# Designing a nanobody against a DUF4242 domain protein

How does a binder cover greasy side chains while satisfying the polar groups scattered among them? That is the problem posed by this site on a DUF4242 domain-containing protein from Hyphomicrobiales, where phenylalanines and prolines sit among glutamines, threonines and charged residues.

The target sequence is: MASYYVVQSFTSGKSGTFPDTPIQAQSVDQARRLAQRLAAKKEMVIAFMRDGNPKTGDYGDPKLIFAYGKELPEELADMEKV

Our starting nanobody is: QVQLVESGGGLVQPGGSLRLSCAASGFTISDYVMIWVRQAPGKGPEWIAYIYDFIKLTRDDSTKGRFTISRDNAKNTLYLQMTSLKPEDTALYYCARPTDDGSGSYYRGPGTQVTVSS

Folding the sequences together gives this model.
């Protein structure tokens, strides 16, 4: 069993809100802390993870770690939360 | 090397539909943030849609439910489905991927022209 953890943030600019390069974290706690820190200065932040089997390449549904922003994707409401 | 090539643009009447394609090579499209950007004459670039992993976002203030981003991982190809096209959608449309160096820069393709006119 292996998991990956991602923090995606979005920055406001003159031409609108732009996605930042996603950050891969090493744990739920690390992803949550980074996302919370980014939420203080970013337009939107979404942190999520997937569990999977690297031998088969099969990964499960995404799980939500943290979300912040005005217009979050509606898919987040139905996600399992960790 | 990263290469992105857009296609599917053209001349279309108002109310029409187009599907733009972005063929990617040199990287696996599902591993990266991908965006569609448009640039109308005399204006700055405007991002339209974003996809990363399960997350899809469309810029609602200018495209309000008319544009949908998707990808086909087996073909390593990104798509933009456009419906109910309006003259203000006339622009050069291109796909882009972040450079991963923290600069906020993107690799992009040469773009495909979409012209919405009677």
């Amino acid at each position: 069993m292996a998991s990956y953890y991602v923090v995606q943030s979005f920055t406001s600019g003159k031409s609108g809100t732009f996605p930042d390069t996603p950050i891969q974290a090493q744990s739920v706690d690390q992803a949550r802390r980074l996302a919370q820190r980014l939420a203080a200065k970013k337009e939107m932040v979404i942190a999520f993870m997937r569990d999977g089997n690297p031998k088969t390449g099969d990964y499960g549904d995404p799980k939500l770690i943290f979300a912040y922003g005005k217009e979050l994707p509606e898919e987040l409401a139905d996600m399992e939360k960790v | 090397q990263v290469q992105l090539v857009e296609s599917g643009g053209g001349l279309v009447q108002p109310g029409g539909s187009l599907r733009l394609s972005c063929a990617a090579s040199g990287f696996t499209i599902s591993d990266y943030v991908m965006i569609w950007v448009r640039q109308a004459p005399g204006k700055g670039p405007e991002w339209i849609a974003y996809i990363y992993d399960f997350i899809k976002l469309t810029r609602d203030d200018s495209t309000k439910g008319r544009f949908t981003i998707s990808r086909d991982n087996a073909k390593n190809t990104l798509y933009l489905q456009m419906t109910s096209l309006k003259p203000e959608d006339t622009a050069l449309y291109y796909c882009a991927r972040p450079t991963d160096d923290g600069s906020g820069s993107y690799y992009r393709g040469p773009g495909t022209q979409v012209t919405v006119s009677s």

Residues are numbered sequentially along each chain, not by an antibody scheme. All structures and outcomes here are predictions, with no measured affinities behind them.

At the start, the nanobody's CDR2 makes most of the contacts, reaching target strand residues such as Gln8, Phe10 and Phe48. CDR1, CDR3 and the framework meet the target stretch from Thr17 to Pro22. Each step makes a replacement in the best design so far, which we call the reference, and only an improvement is carried forward.

1. We begin in CDR3 with Tyr106Phe, which scores about level with the starting design. The tyrosine hydrogen-bonds to the backbone of target Pro19, whereas phenylalanine, lacking the hydroxyl, makes no lasting contact. That bond seems to contribute little in this setting.

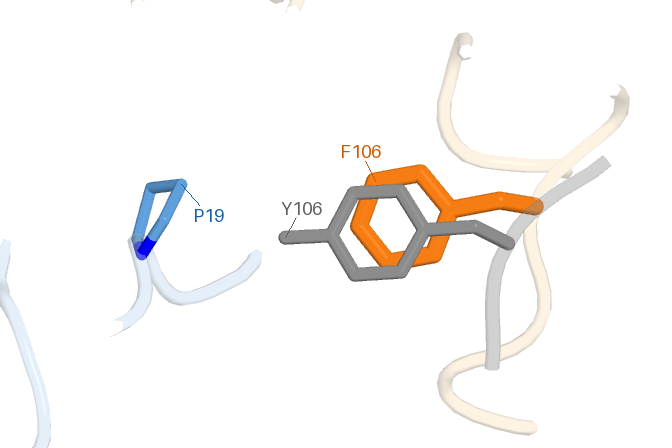
Tyr106Phe beside target Pro19, with the old side chain in gray, the new one in orange and target residues in blue. Dashes in these pictures mark polar contacts in a single prediction; the text counts only contacts that most of the models share.

2. Val33Ser, in CDR1, leaves predicted binding about the same. Valine rests against target Pro19 and Pro22, and the smaller serine reaches only Pro22. The pose shifts: binder Ile35 and Val37 find target Phe18, while binder Trp47 leaves it and CDR2 loses some contact with target Phe48. These gains and losses may cancel.

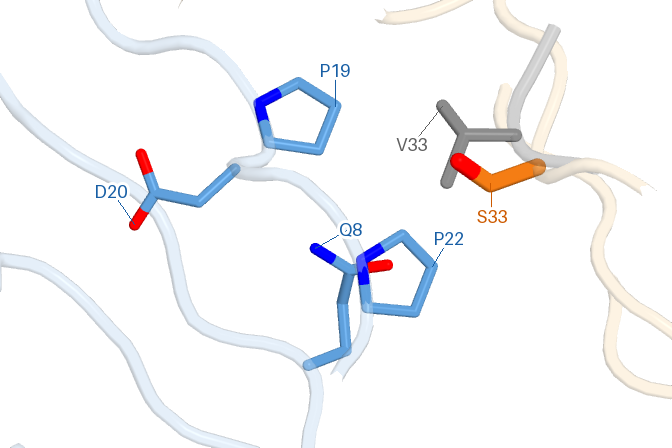
Val33Ser with target Gln8, Pro19, Asp20 and Pro22.

3. Val33Ile also scores on a par with the reference. Isoleucine covers the same two target prolines as valine, while binder Tyr52 loses touch with target Val6. The extra carbon brings no evident benefit, so valine stays.

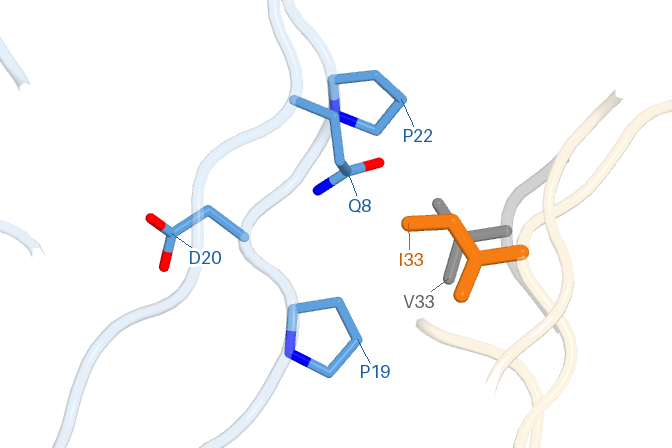
Val33Ile near target Pro19 and Pro22.

4. Asp100Asn, in CDR3, makes no appreciable difference to predicted binding. The aspartate has no stable partner, and the neutral amide only grazes target Thr21. An unfavorable pairing of binder Asp60 with target Glu71 also disappears, without apparent reward.

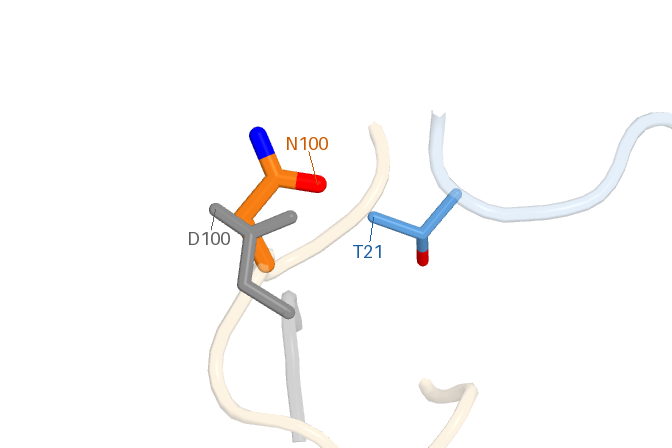
Asp100Asn beside target Thr21.

5. Pro98Asp, also in CDR3, gives a far better predicted binder and becomes the reference. Proline only brushes target Thr21, whereas aspartate sits against it and forms a hydrogen bond. A carboxylate can accept hydrogen bonds as a proline ring cannot, which probably explains the gain, although a freer loop backbone may also help.

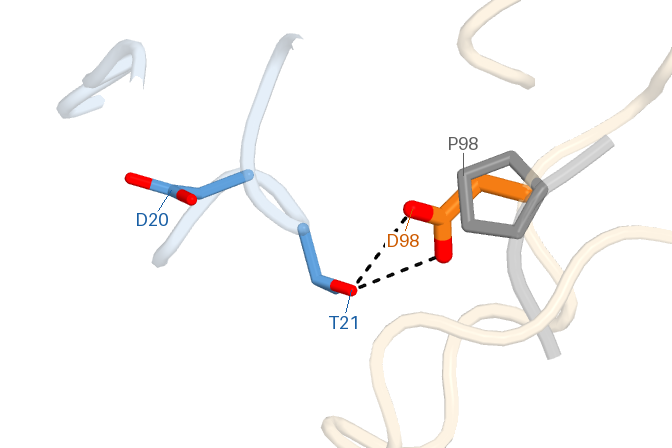
Pro98Asp with target Asp20 and Thr21.

6. With Asp98 in place, Arg59Gln in CDR2 scores about the same as the reference. Arginine's hydrogen bond to the backbone of target Ser15 gives way to glancing contact with target Gly16 and Thr17. The bond appears dispensable, but with nothing gained we keep arginine.

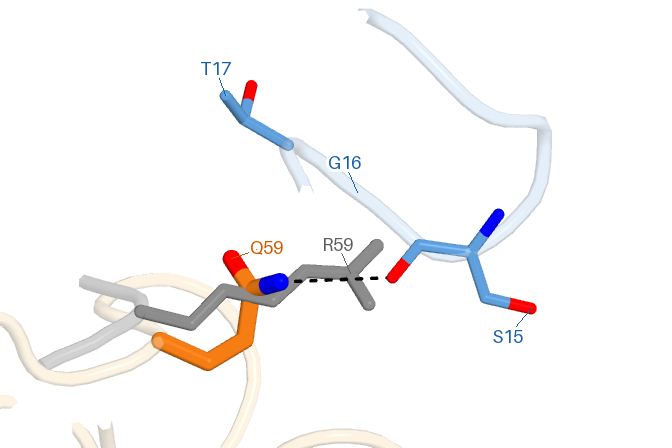
Arg59Gln alongside target Ser15, Gly16 and Thr17.

7. Asp100Leu scores below the reference. The aspartate now skims target Thr21, and leucine instead lies against target Pro22. A new hydrophobic contact would ordinarily seem useful, so the contacts do not explain this loss.

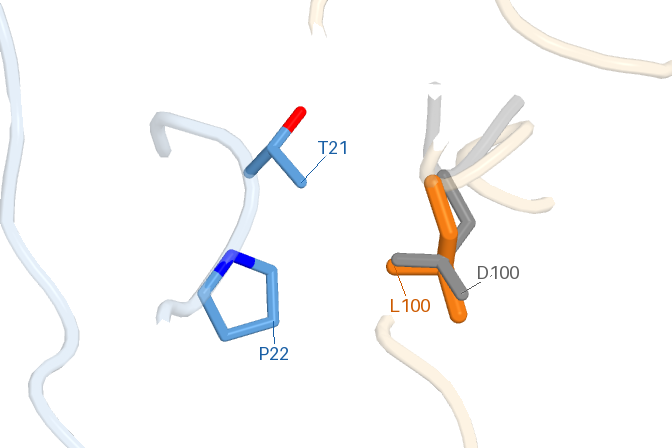
Asp100Leu with target Thr21 and Pro22.

8. Tyr50Trp, in CDR2, yields a poorer predicted binder. Like tyrosine, tryptophan hydrogen-bonds to target Gln8 and lies against Gln8, Phe10 and Pro19, and it reaches target Phe48 as well. But binder Val33, Phe54 and Ile55 lose contact with target Pro19, Leu76 and Ile46, respectively. The larger ring may fit only at its neighbors' expense.

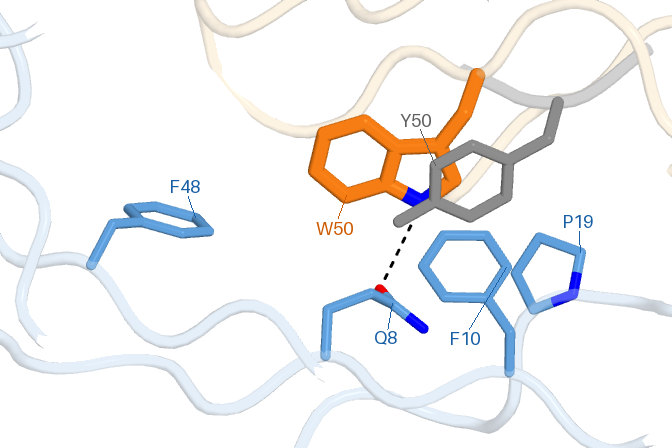
Tyr50Trp among target Gln8, Phe10, Pro19 and Phe48.

9. Leu57Trp, further along CDR2, also falls below the reference. Leucine nestles among target Phe10, Met44 and Pro73. Tryptophan instead meets target Phe18 and Pro19 and bonds to the Thr17 backbone, while binder Val33 and Tyr106 lose their interactions with Pro19. It seems to abandon a suitable hydrophobic patch and crowd an occupied one.

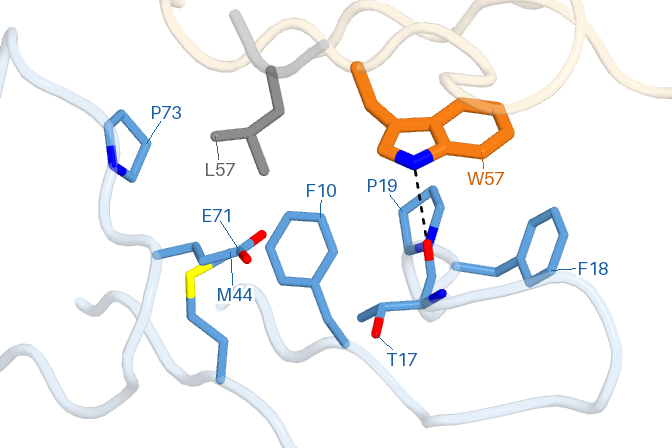
Leu57Trp with target Phe10, Thr17, Phe18, Pro19, Met44 and Pro73.

10. Val33Leu comes out roughly even with the reference. Leucine touches target Pro19 and Pro22 just as valine does. Since serine and isoleucine are also tolerated, this position appears undemanding among the side chains tried.

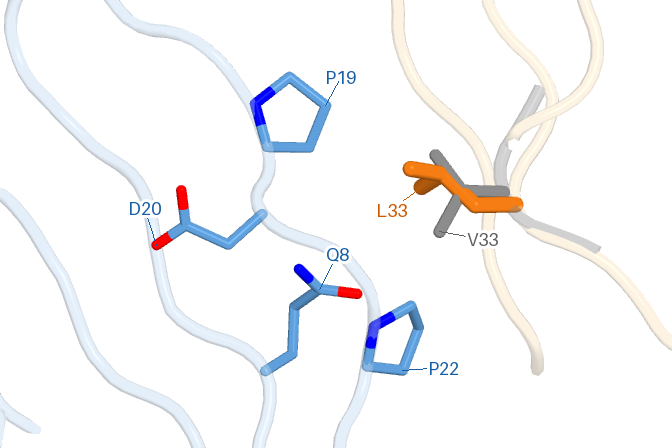
Val33Leu near target Pro19 and Pro22.

11. Ile55Val, in CDR2, scores above the reference and is carried forward with Asp98. The shorter side chain keeps target Phe48 and trades Ile46 for Pro62. The nanobody resettles, bringing its framework Val37 and Pro45 onto target Phe18, and Pro45 onto target Ser15. Binder Asp53 and Phe54 leave target Phe48, and binder Val33 leaves target Pro19. The benefit may come from this new seating more than from valine's own contacts.

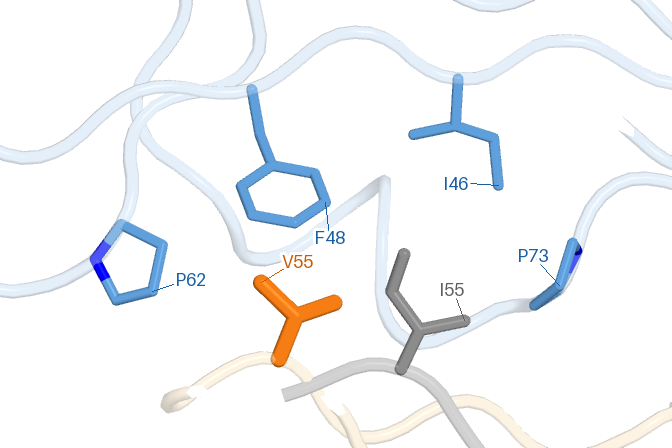
Ile55Val with target Ile46, Phe48, Pro62 and Pro73.

12. Asp100Asn, tried on this reference, scores far below it. Locally little changes, as faint contact with target Thr21 extends to Pro22. The pose moves, however, and binder Ile35, Val37 and Pro45 lose target Pro19, Phe18 and Ser15, respectively, while binder Asp53 and Phe54 return to target Phe48. Partly undoing the new seating may be why a replacement that is harmless in step 4 is costly here.

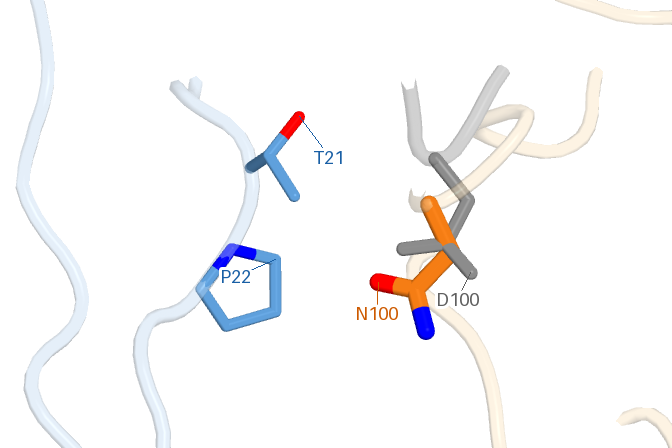
Asp100Asn beside target Thr21 and Pro22.

13. Tyr50Leu makes a far poorer predicted binder. Leucine still touches target Gln8, Phe10 and Pro19, but cannot hydrogen-bond to Gln8. Elsewhere, binder Asp53 loses target Tyr4 and binder Val55 loses target Pro62, although binder Tyr52 gains a bond to target Gln24. Hydrophobic contact alone seems insufficient at position 50.

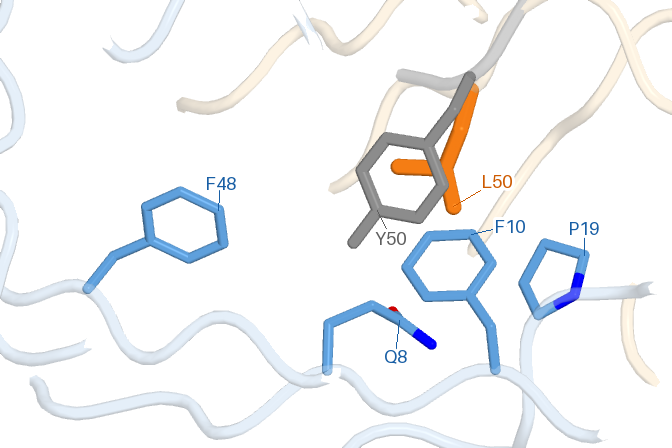
Tyr50Leu among target Gln8, Phe10, Pro19 and Phe48.

14. Phe54Gly, in CDR2, is a better predicted binder and becomes the reference. The phenyl ring lies against target Arg50 and Pro62, which glycine hardly reaches. Meanwhile binder Val33 regains target Pro19, binder Tyr52 bonds to target Gln24, and binder Asp53 exchanges target Tyr4 for Phe48. Removing the ring, or freeing the backbone, plausibly lets the neighbors fit better.

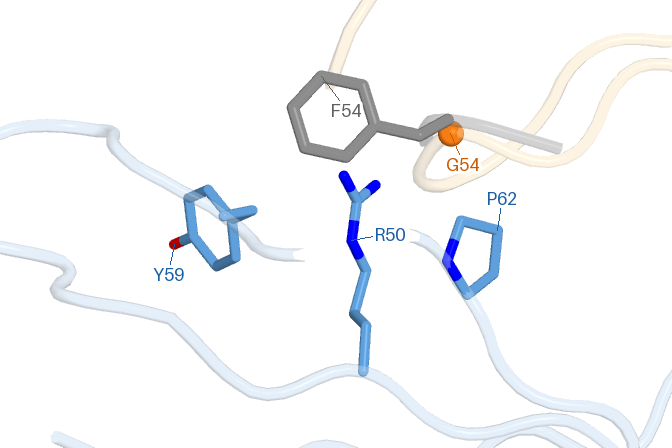
Phe54Gly with target Arg50, Tyr59 and Pro62.

15. Tyr50Asp scores far below this reference. No reliable pose emerges, so we cannot describe new contacts. A short, charged side chain is presumably ill suited to replace a ring that covers target Phe10 and Pro19 while bonding to Gln8.

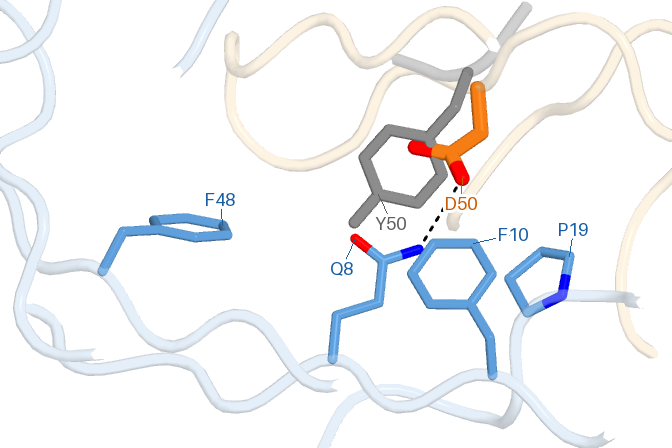
Tyr50Asp with target Gln8, Phe10, Pro19 and Phe48.

16. Tyr50Leu, now in the presence of Gly54, is again a far poorer predicted binder. Local packing survives, but the bond to target Gln8 goes, and binder Val33, Ile35 and Asp53 each lose contact with a hydrophobic partner. These side effects differ from those in step 13, pointing to the missing ring and hydroxyl as the likely common cause.

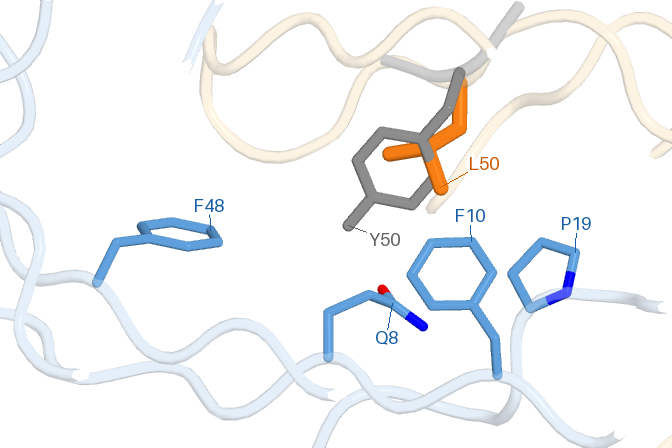
Tyr50Leu beside target Gln8, Phe10, Pro19 and Phe48.

17. Tyr52Glu, in CDR2, lands far below the reference. Tyrosine rests on target Val6 and Pro22 and hydrogen-bonds to Gln24, whereas with glutamate the nanobody cannot be placed with confidence. A likely reason is that a carboxylate is costly to strip of water and makes a poor cover for those nonpolar residues.

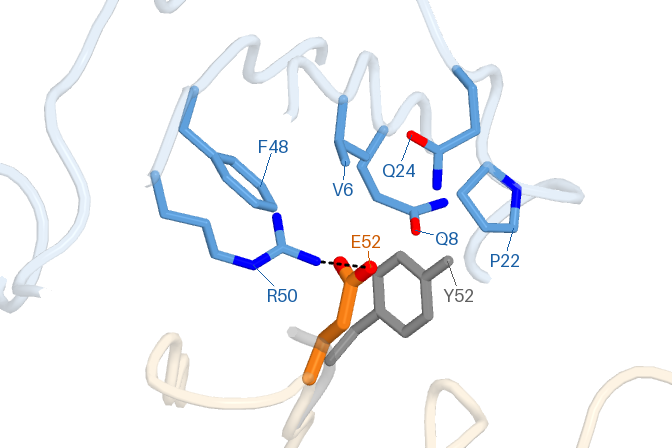
Tyr52Glu with target residues including Val6, Pro22 and Gln24.

18. Asp98Pro, which restores the starting residue, scores below the reference. The hydrogen bond and packing with target Thr21 vanish, proline finds no lasting partner, and binder Asp53 slips off target Phe48. This supports the value of Asp98 even after the pose has changed.

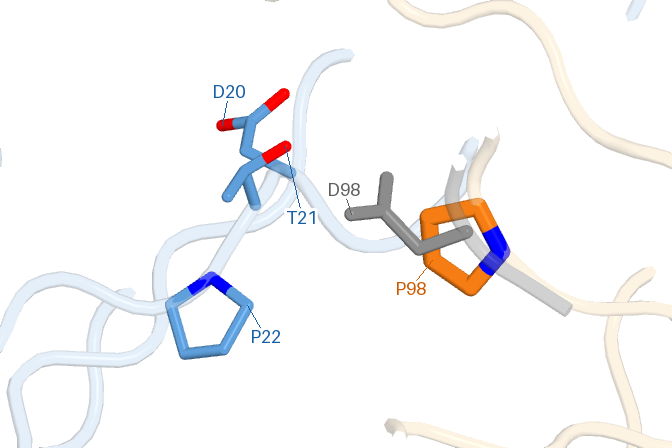
Asp98Pro with target Asp20, Thr21 and Pro22.

19. Gly102Tyr, in CDR3, leaves predicted binding essentially unchanged, so glycine stays. Both residues hydrogen-bond to target Thr21 through their backbone, an interaction that needs no particular side chain. The ring adds packing against Thr21 to no evident advantage.

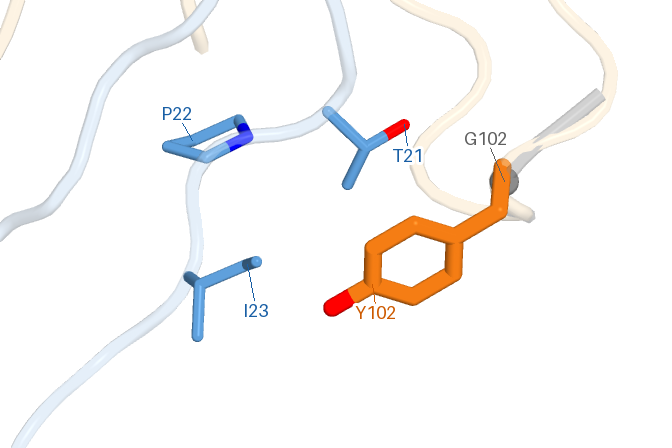
Gly102Tyr alongside target Thr21, Pro22 and Ile23.

The best design overall carries Phe54Gly+Ile55Val+Pro98Asp. It is a far better predicted binder than the start, and its interface is modelled with confidence.

Its sequence is: QVQLVESGGGLVQPGGSLRLSCAASGFTISDYVMIWVRQAPGKGPEWIAYIYDGVKLTRDDSTKGRFTISRDNAKNTLYLQMTSLKPEDTALYYCARDTDDGSGSYYRGPGTQVTVSS

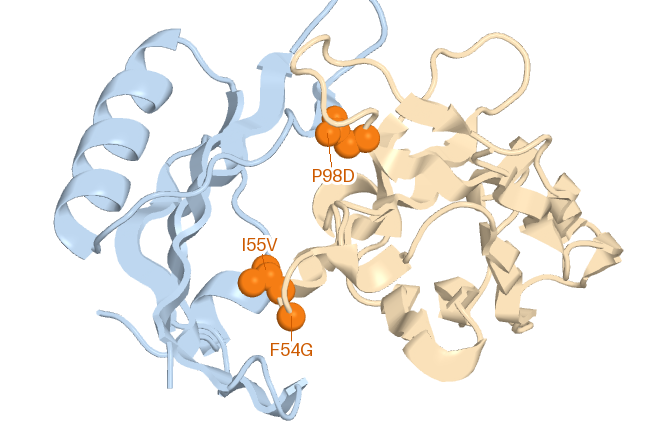
The final complex, with the target in pale blue, the binder in pale orange and the side chains that differ from the start as orange spheres.

So what does this target want? The predictions favor side chains that combine packing with a hydrogen bond. Binder Tyr50 covers target Phe10 and Pro19 while bonding to Gln8, and binder Tyr52 covers target Val6 and Pro22 while bonding to Gln24. In CDR3, they favor aspartate at 98 as a partner for target Thr21.

Around these anchors, they favor modest size in CDR2: glycine at 54, valine at 55 and leucine at 57. In the resulting pose, binder Ile35, Val37, Pro45 and Trp47 gather around target Phe18, and binder Asp53 forms a salt bridge with target Arg50, though no step tests those residues directly. Binder positions 33, 59, 102 and 106 tolerate the replacements tried.

The predictions argue against acids at 50 or 52, leucine at 50, tryptophan at 50 or 57, and proline at 98. They also favor keeping Asp100, which scarcely meets the target, yet where the effect of a replacement depends on the rest of the design.